The target is toxin HicA from the Patescibacteria group: MAKLPNLKPREIAEILLNAGFVEETTKSAHRTYRHPTKRKYTTVSFHPGTIPQGTFRAIIRQTGMTPEEFLSYKKRKK

The starting binder is an antibody Fv, its heavy chain (HC) and light chain (LC) each numbered sequentially: VH: QVQLVQSGAEVKKPGASVKVSCKASGYTFDKNIMHWVRQAPGQGLEWMGRILPEYDYTKYAPRLQDRVTMTRDTSTSTVYMELSSLRSEDTAVYYCAREPLRPDPGGDTKGYWGQGTTVTVSS VL: DVVMTQSPLSLPVTLGQPASISCKSSQSLVGFMDNQRLNWFQQRPGQSPRRLIYKGSNRDSGVPDRFSGSGSGTDFTLKISRVEAEDVGVYYCMQTLHDPHTFGQGTRLEIK

Structure prediction before any mutation:
């Protein structure tokens, strides 16, 4: 079964920034990330804890990436 | 240089299981997708699924999802494909194939295929 | 499933002449970064498949420059500018954007 790693909103945001998305300023816990040339955007809710699997899949889908492509932008720990 | 070496041919009876291995060398194993593709005698290619070893992330073709399992062993740089409840229709050559995600510095972006593993299912 | 339709399915070609193989998908194959998630493979008789073209138009390392891929969206073409005897085999297109990944039926290239 295809289970994504459990990531926090900050980790997902870092992946988006590494992939060329730009954070749009907001006053709420809901931050929008927009890719300036690919006309893709997604919103990440910055609540405590990891992002639910269904929400994570929706974020990836909105970027137009496959899960593997998305995860490839995550920097390796250590 | 990149090399994908698969386990040897198998003869199985209907209802049995088979586990084919694919040992990778010459690249960053866990950062690259490994696909499994099969080809029945005289037929075209059928995608079975893929694994991204770093996250143990798998995606299977829906037609096979109830019978296929793909795993990896990062310590030996080996991926495995196990197909259960074998039928005569599963007689095929089974291939592993590498798909690079992003170039690593000095990394090879070429799409390599294993030599193939013949699985024959007969009563 | 995304259906990949190749034409022709059988392609007899005279040595030294050009060959062209069409691959059409039932859905757009434009992925992230505007790349075309379409690959071409060659399978010589008795051998494993070999990737020729990835992401629509990029030749793999070691593939002769007489092979070229073009197209976008749903319509793709593999061209061989001057067919050689070693080009005999079956050619497949494969889409890698949608799950499950799917292949075309194959085009058998033969020297006539």
């Amino acid at each position: 079964m295809a289970k994504l790693p459990n990531l926090k909103p900050r980790e997902i945001a870092e992946i988006l920034l590494n992939a060329g998305f730009v954070e749009e300023t907001t006053k709420s816990a809901h931050r929008t990330y927009r890719h300036p040339t690919k006309r893709k955007y997604t919103t990440v809710s910055f609540h405590p804890g990891t992002i639910p699997q269904g929400t994570f899949r929706a974020i990836i889908r909105q970027t137009g990436m496959t899960p593997e492509e998305f995860l490839s932008y995550k920097k390796r720990k250590k | 240089q990149v090399q994908l070496v698969q386990s040897g041919a198998e003869v199985k009876k209907p209802g049995a299981s088979v586990k084919v291995s694919c040992k990778a060398s010459g690249y960053t194993f866990d950062k690259n997708i490994m696909h499994w593709v099969r080809q029945a005698p005289g037929q075209g290619l059928e995608w079975m699924g893929r694994i991204l070893p770093e996250y143990d992330y798998t995606k299977y073709a829906p037609r096979l999802q109830d019978r296929v399992t793909m795993t990896r062993d990062t310590s030996t740089s080996t991926v495995y494909m196990e197909l259960s409840s074998l039928r005569s229709e599963d007689t095929a050559v089974y291939y592993c194939a590498r798909e690079p995600l992003r170039p690593d510095p000095g990394g090879d972006t070429k799409g390599y295929w294993g030599q193939g593993t013949t699985v024959t299912v007969s009563s | 499933d995304v259906v990949m339709t190749q034409s022709p399915l059988s392609l007899p070609v005279t040595l030294g002449q050009p060959a062209s193989i069409s691959c059409k998908s039932s859905q757009s194959l434009v992925g992230f970064m505007d790349n075309q998630r379409l690959n071409w493979f060659q399978q010589r008789p008795g051998q494993s498949p070999r990737r020729l073209i990835y992401k629509g138009s990029n030749r793999d390392s070691g593939v002769p420059d007489r092979f070229s891929g073009s197209g976008s969206g749903t319509d793709f073409t593999l061209k061989i500018s001057r067919v050689e005897a070693e080009d005999v085999g079956v050619y497949y297109c494969m889409q890698t954007l949608h799950d499950p990944h799917t292949f075309g039926q194959g085009t058998r290239l033969e020297i006539k």

All structures and binding outcomes here are computed predictions, not measurements.

## Design 1: HC 55 and LC 33

Would HC Y55P + LC M33R likely compromise the binder's hold on the target? Yes, severely, by prediction. HC Y55 rests against target P5 and L71, and LC M33 against target K38; the variant has no reliable pose. Proline removes the ring and arginine brings positive charge near a lysine, so either could be responsible.

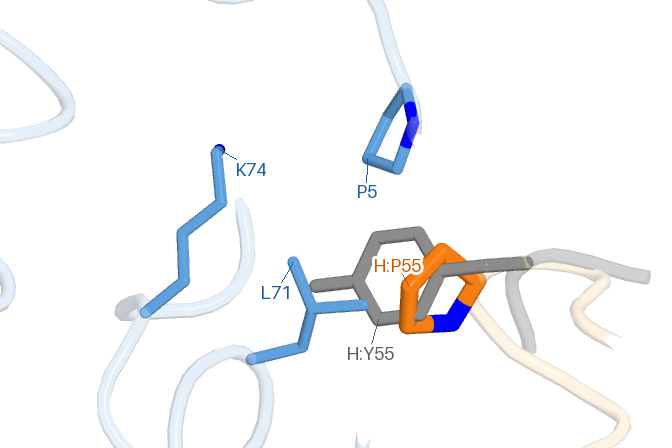
HC Y55P laid onto the earlier design's pose, with the old side chain gray, the new one orange and target P5, L71 and K74 blue. These views use one predicted model apiece and draw its polar contacts as dashes; some don't hold up in repeat predictions, and the text doesn't count them.

## Design 2: Two tyrosines

Relative to the running best, is HC Y55V + HC Y57F a tighter or a looser binder? Much looser, in the model. HC Y57 lies across target A2, K3, L4, P67 and E68. The variant cannot be placed with confidence, perhaps because valine is too short to reach target P5 and L71, or because phenylalanine lacks the hydroxyl.

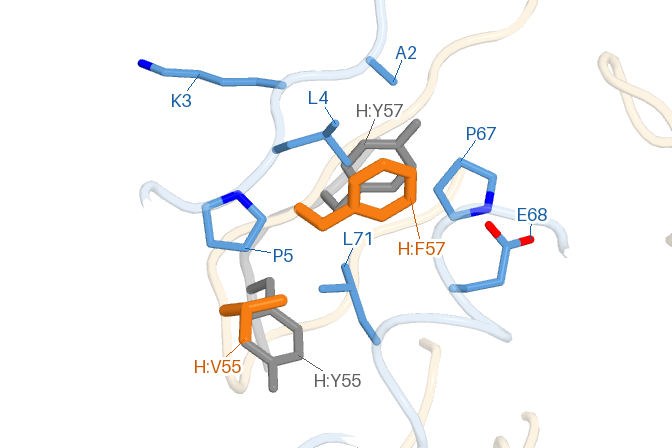
HC Y55V + HC Y57F beside target A2, L4, P5, P67 and L71.

## Design 3: HC 102 and LC 33

Will the target be bound less tightly after HC R102K + LC M33F? Yes, far less tightly, the prediction says. HC R102 leans on target S72 and Y73. Lysine keeps its charge but loses the flat guanidinium, while phenylalanine puts a rigid ring in place of the flexible methionine near target K38. With no dependable pose, the cause stays open.

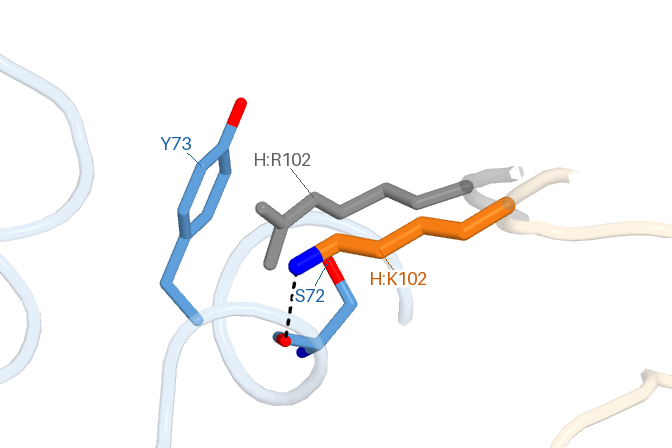
HC R102K with target S72 and Y73.

## Design 4: HC 55 and 57

Is HC Y55F + HC Y57E likely to weaken the hold? Yes, the predicted loss is large, and the binding geometry becomes uncertain. HC 55 keeps a ring this time, but HC 57 trades its broad aromatic face for a carboxylate, which plausibly suits neither the target's nonpolar L4 and P67 nor its acidic E68.

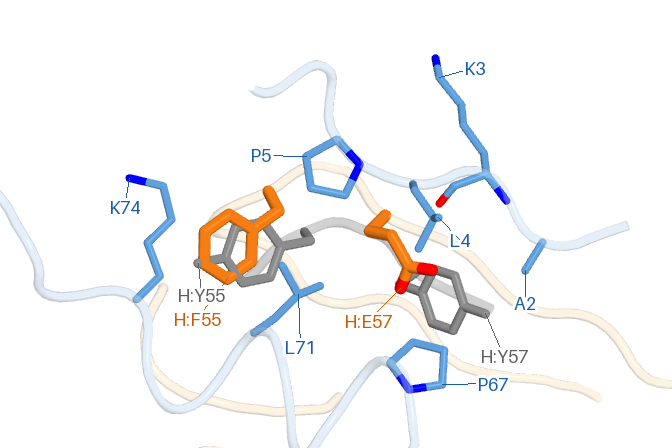
HC Y55F + HC Y57E near target L4, P5, P67 and L71.

## Design 5: HC 58 and 102

Does HC T58M + HC R102T bind more tightly or more loosely than the running best? Far more loosely, as computed. HC T58 only grazes target A2, whereas HC R102 covers target S72 and Y73. A short threonine may leave that patch exposed, though no trustworthy pose emerges to confirm it.

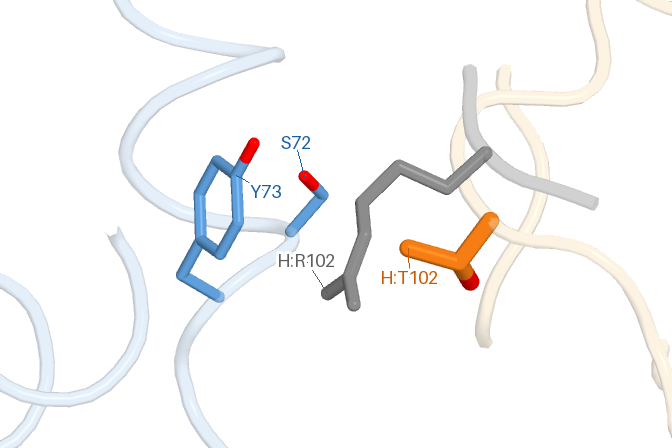
HC R102T next to target S72 and Y73.

## Design 6: HC 52 and LC 32

Will binding slacken after HC L52V + LC F32Y? Yes, it is predicted to slacken greatly, leaving no clear pose. LC F32 nestles among target F21, H35, K38 and M65, where an added hydroxyl may be costly to bury. Valine also shortens a side chain that sits against target E68.

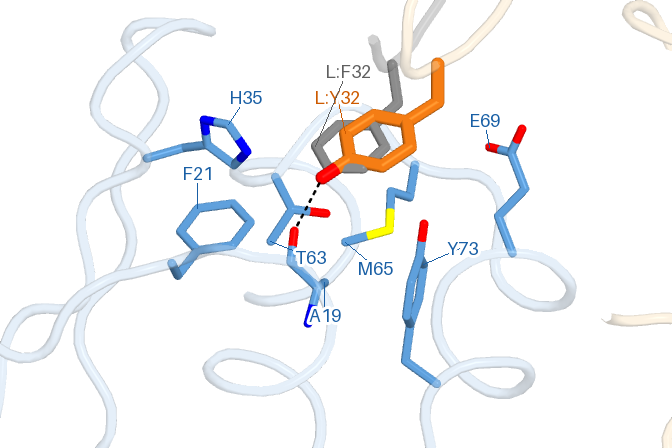
LC F32Y among target F21, H35, M65 and Y73.

## Design 7: HC 33 and LC 97

Would HC I33R + LC L97N compromise the grip on the target? Yes, the modelled grip is weaker. Arginine keeps the isoleucine's contact with target E68 and adds a salt bridge to it. However, LC 97 loses its faint touch on target T66, and the bridge from HC D30 to target R76 disappears. HC R50 already pairs with target E68, so a second arginine may add little.

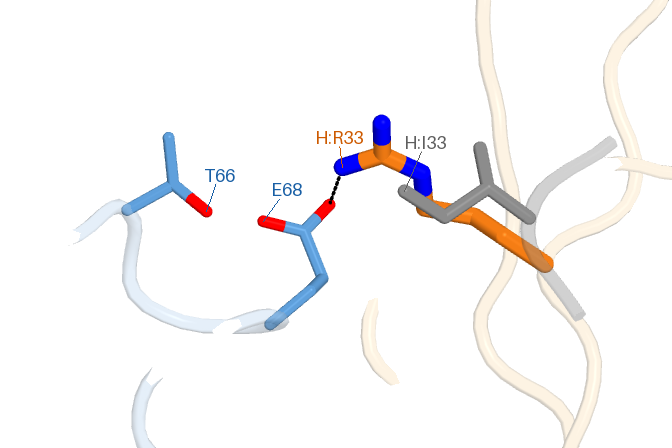
HC I33R with target T66 and E68.

## Design 8: HC 33 and LC 34

Is HC I33E + LC D34N tighter or looser than the running best? It is expected to be far looser, and its placement is unresolved. Both substitutions look electrostatically unfavorable: glutamate brings negative charge beside target E68, and asparagine removes the charge that LC D34 uses to pair with target K38.

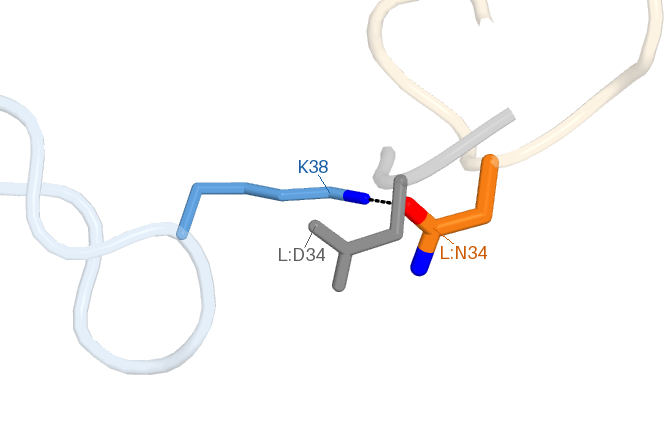
LC D34N beside target K38.

## Design 9: HC 50 and 57

Will the target be held less tightly after HC R50Y + HC Y57W? Yes, much less, by prediction. Tyrosine cannot reproduce the salt bridge from HC R50 to target E68, and tryptophan may be too bulky against the target's N-terminal residues. The new contacts are too uncertain to separate these possibilities.

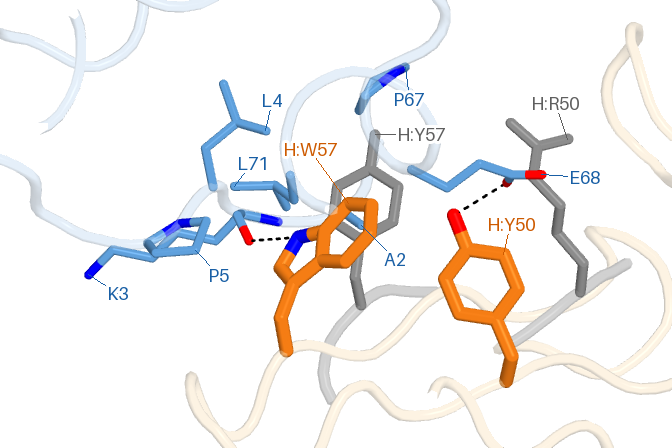
HC R50Y + HC Y57W near target A2, L4, P67 and E68.

## Design 10: LC 34 and 37

Is LC D34E + LC R37S likely to undermine the hold? Yes, the computed hold weakens sharply, with no settled pose. Glutamate keeps the charge facing target K38, but its extra length may misalign the pair. Serine removes an arginine that lightly contacts target T66 and E69 and may complement the latter's charge.

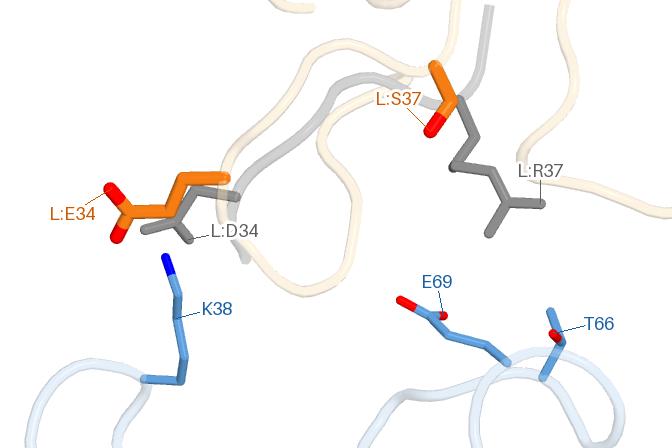
LC D34E + LC R37S with target K38, T66 and E69.

## Design 11: HC 56 and LC 33

Against the running best, is HC D56G + LC M33N tighter or looser? Neither; predicted affinity is about the same, and the starting design remains the running best. LC 33 exchanges contact with target K38 for a hydrogen bond to target Y73. HC 56, previously without a steady partner, brushes target A2, while HC D30 loses its bridge to target R76. These changes may cancel out.

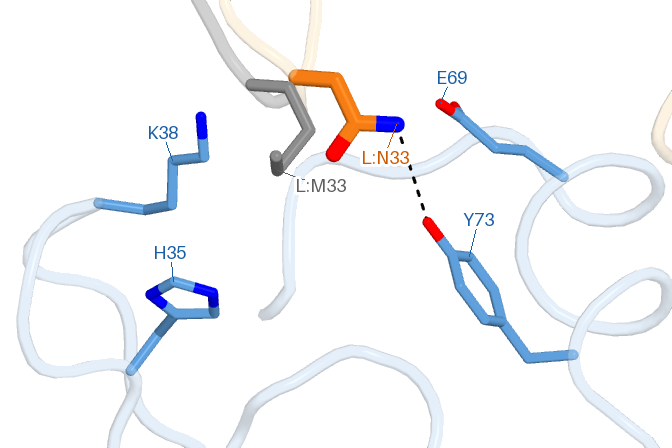
LC M33N amid target H35, K38, E69 and Y73.

## Design 12: HC 31 and LC 37

Will binding be weaker after HC K31A + LC R37Q? Yes, far weaker in the model, which finds no convincing pose. Alanine removes the long side chain lying against target R76, and glutamine removes a positive charge near target E69. Either loss could matter.

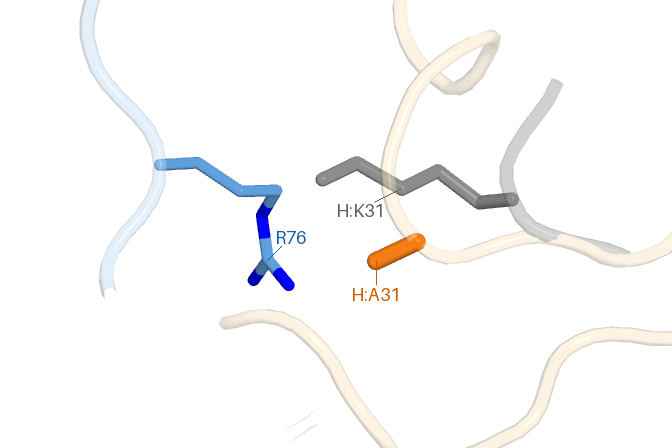
HC K31A next to target R76.

## Design 13: HC 58 and 103

Would HC T58I + HC P103F likely compromise the hold? Unlikely; it is predicted to tighten, and both substitutions enter the running best. The contacts explain little. HC 58 still just skims target A2, and HC 103 has no steady contact before or after. Elsewhere, HC K59 settles against target A2 and HC D30 loses its bridge to target R76. The benefit may come indirectly, through loop shape.

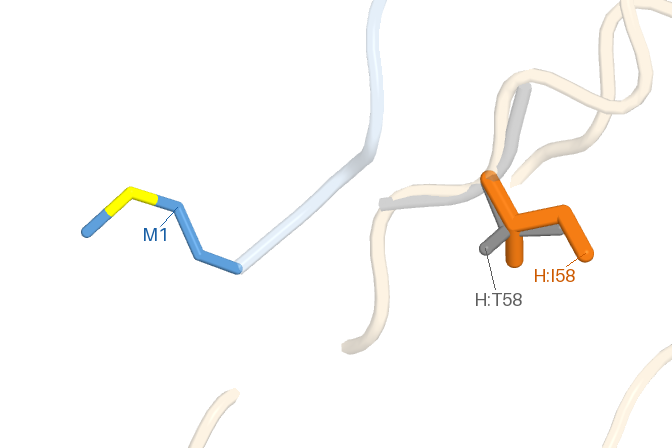
HC T58I with target M1.

## Design 14: HC 31 and 102

Relative to this new running best, is HC K31R + HC R102P a tighter or a looser binder? Far tighter, by prediction, so both are carried forward. In the previous design HC K31 has no steady contact. Arginine hydrogen-bonds to the backbone of target S72 and K74 and lies against target R76 despite their like charges. Its guanidinium has several donors, which probably suits these backbone carbonyls.

HC 102 gives up its contact with target S72, including a hydrogen bond to that backbone, and as proline rests on target E68 and E69. HC F103 now bonds to target S72 through its own backbone and meets target Y73, while HC Y55 bonds to the backbone of target L71. In exchange, HC Y57 and HC L101 leave target E68, and HC K59 leaves target A2. Proline may set the loop in a better shape, but neither substitution can take sole credit.

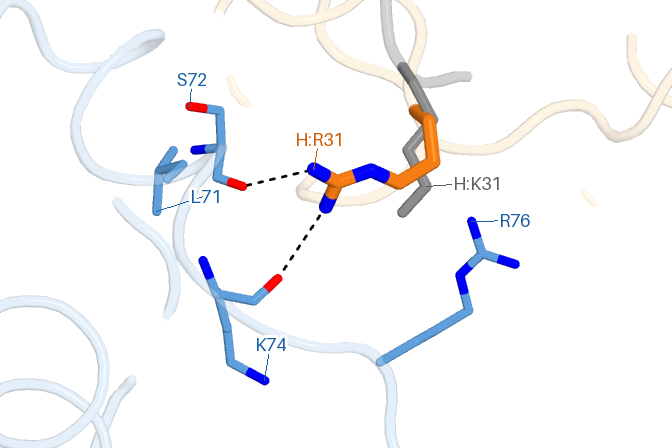
HC K31R alongside target L71, S72, K74 and R76.

## Design 15: HC 56 and 103

Will the target be bound less tightly after HC D56G + HC F103K? Yes, the expected drop is large. Lysine still touches target S72 and Y73, but HC 103 loses its backbone hydrogen bond. The bonds from HC R31 to target K74 and HC Y55 to target L71 also go, as does the slight contact between HC 56 and target K3. HC D56G appears tolerated in design 11, which casts suspicion on losing the ring without proving it.

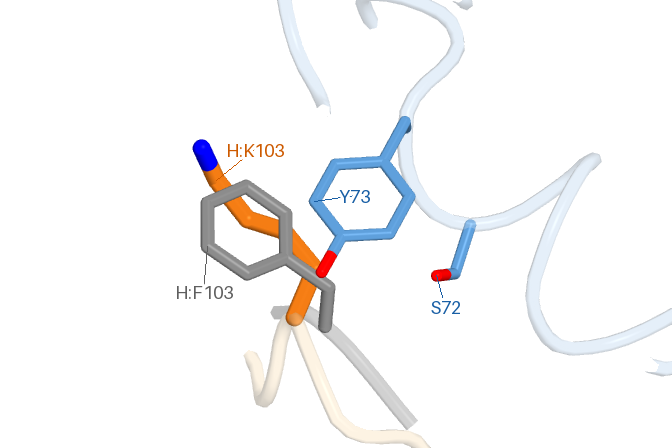
HC F103K against target S72 and Y73.

## Design 16: HC 31 and 58

Would HC R31K + HC I58T, restoring two starting residues, loosen the hold? Yes, greatly, as modelled. Lysine keeps the contact with target R76 and the bond to the backbone of target K74, but not the one to target S72. HC Y55 and HC F103 lose their hydrogen bonds too. HC 58 grazes target A2 either way, so arginine seems the likelier support for this network, though it is not tested alone.

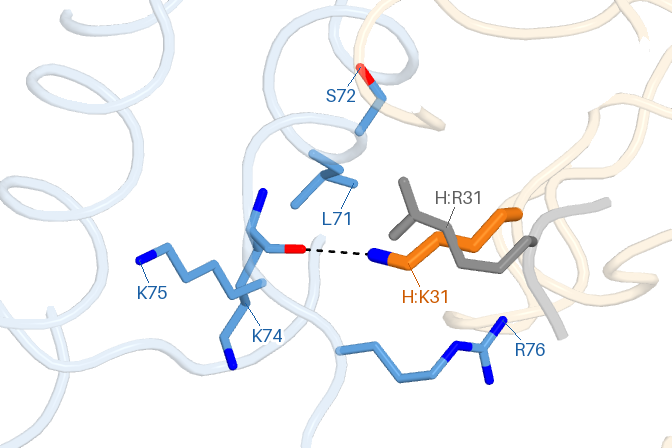
HC R31K near target S72, K74 and R76.

## Design 17: HC 30 and 57

Is HC D30M + HC Y57V tighter or looser than the running best? Much looser, the prediction says. HC 30 has no steady contact in either form. HC Y57 sits against target A2, L4 and P67, whereas valine makes only glancing contacts. Hydrogen bonds from HC Y55 to target L71 and from the LC F32 backbone to target E69 vanish too, suggesting that the ring helps seat the wider interface.

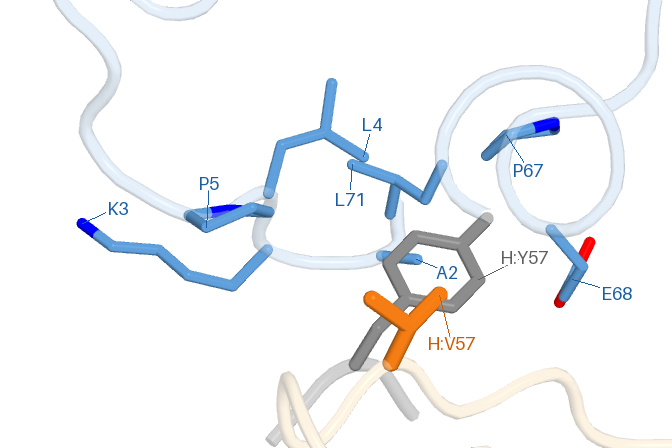
HC Y57V with target A2, L4, P5, P67 and E68.

## What HicA wants from a binder

The best design overall is design 14, which carries HC K31R + HC T58I + HC R102P + HC P103F and is predicted, with a confident interface, to bind far better than the start: VH: QVQLVQSGAEVKKPGASVKVSCKASGYTFDRNIMHWVRQAPGQGLEWMGRILPEYDYIKYAPRLQDRVTMTRDTSTSTVYMELSSLRSEDTAVYYCAREPLPFDPGGDTKGYWGQGTTVTVSS VL: DVVMTQSPLSLPVTLGQPASISCKSSQSLVGFMDNQRLNWFQQRPGQSPRRLIYKGSNRDSGVPDRFSGSGSGTDFTLKISRVEAEDVGVYYCMQTLHDPHTFGQGTRLEIK

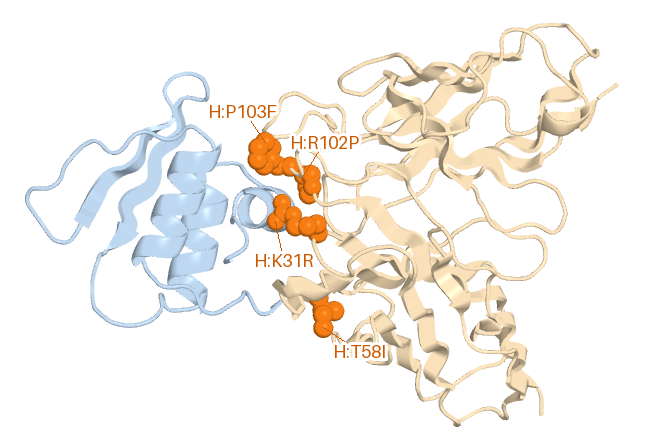
The whole final complex, with the target pale blue, the binder pale orange and side chains that differ from the start as orange spheres.

The predictions favor a binder that hydrogen-bonds along target L71, S72 and K74. That means arginine at HC 31, tyrosine at HC 55, and proline followed by phenylalanine at HC 102 and 103, with the ring against target Y73. Isoleucine at HC 58 accompanies them, though its own contribution is unclear.

They also favor aromatic cover on two largely nonpolar patches, with HC Y57 on target A2, L4 and P67, and LC F32 on target F21 and M65. Opposite charges complete the fit: HC R50 pairs with target E68, flanked by the nonpolar HC I33 and HC L52, while LC R37 pairs with target E69 and LC D34 with target K38.

The predictions disfavor designs that replace these aromatics, disturb the charge pairs or put acids near target E68. Even conservative swaps appear in much poorer designs, although asparagine seems tolerated at LC 33. Because every design changes two residues at once, these preferences for single positions remain inferences.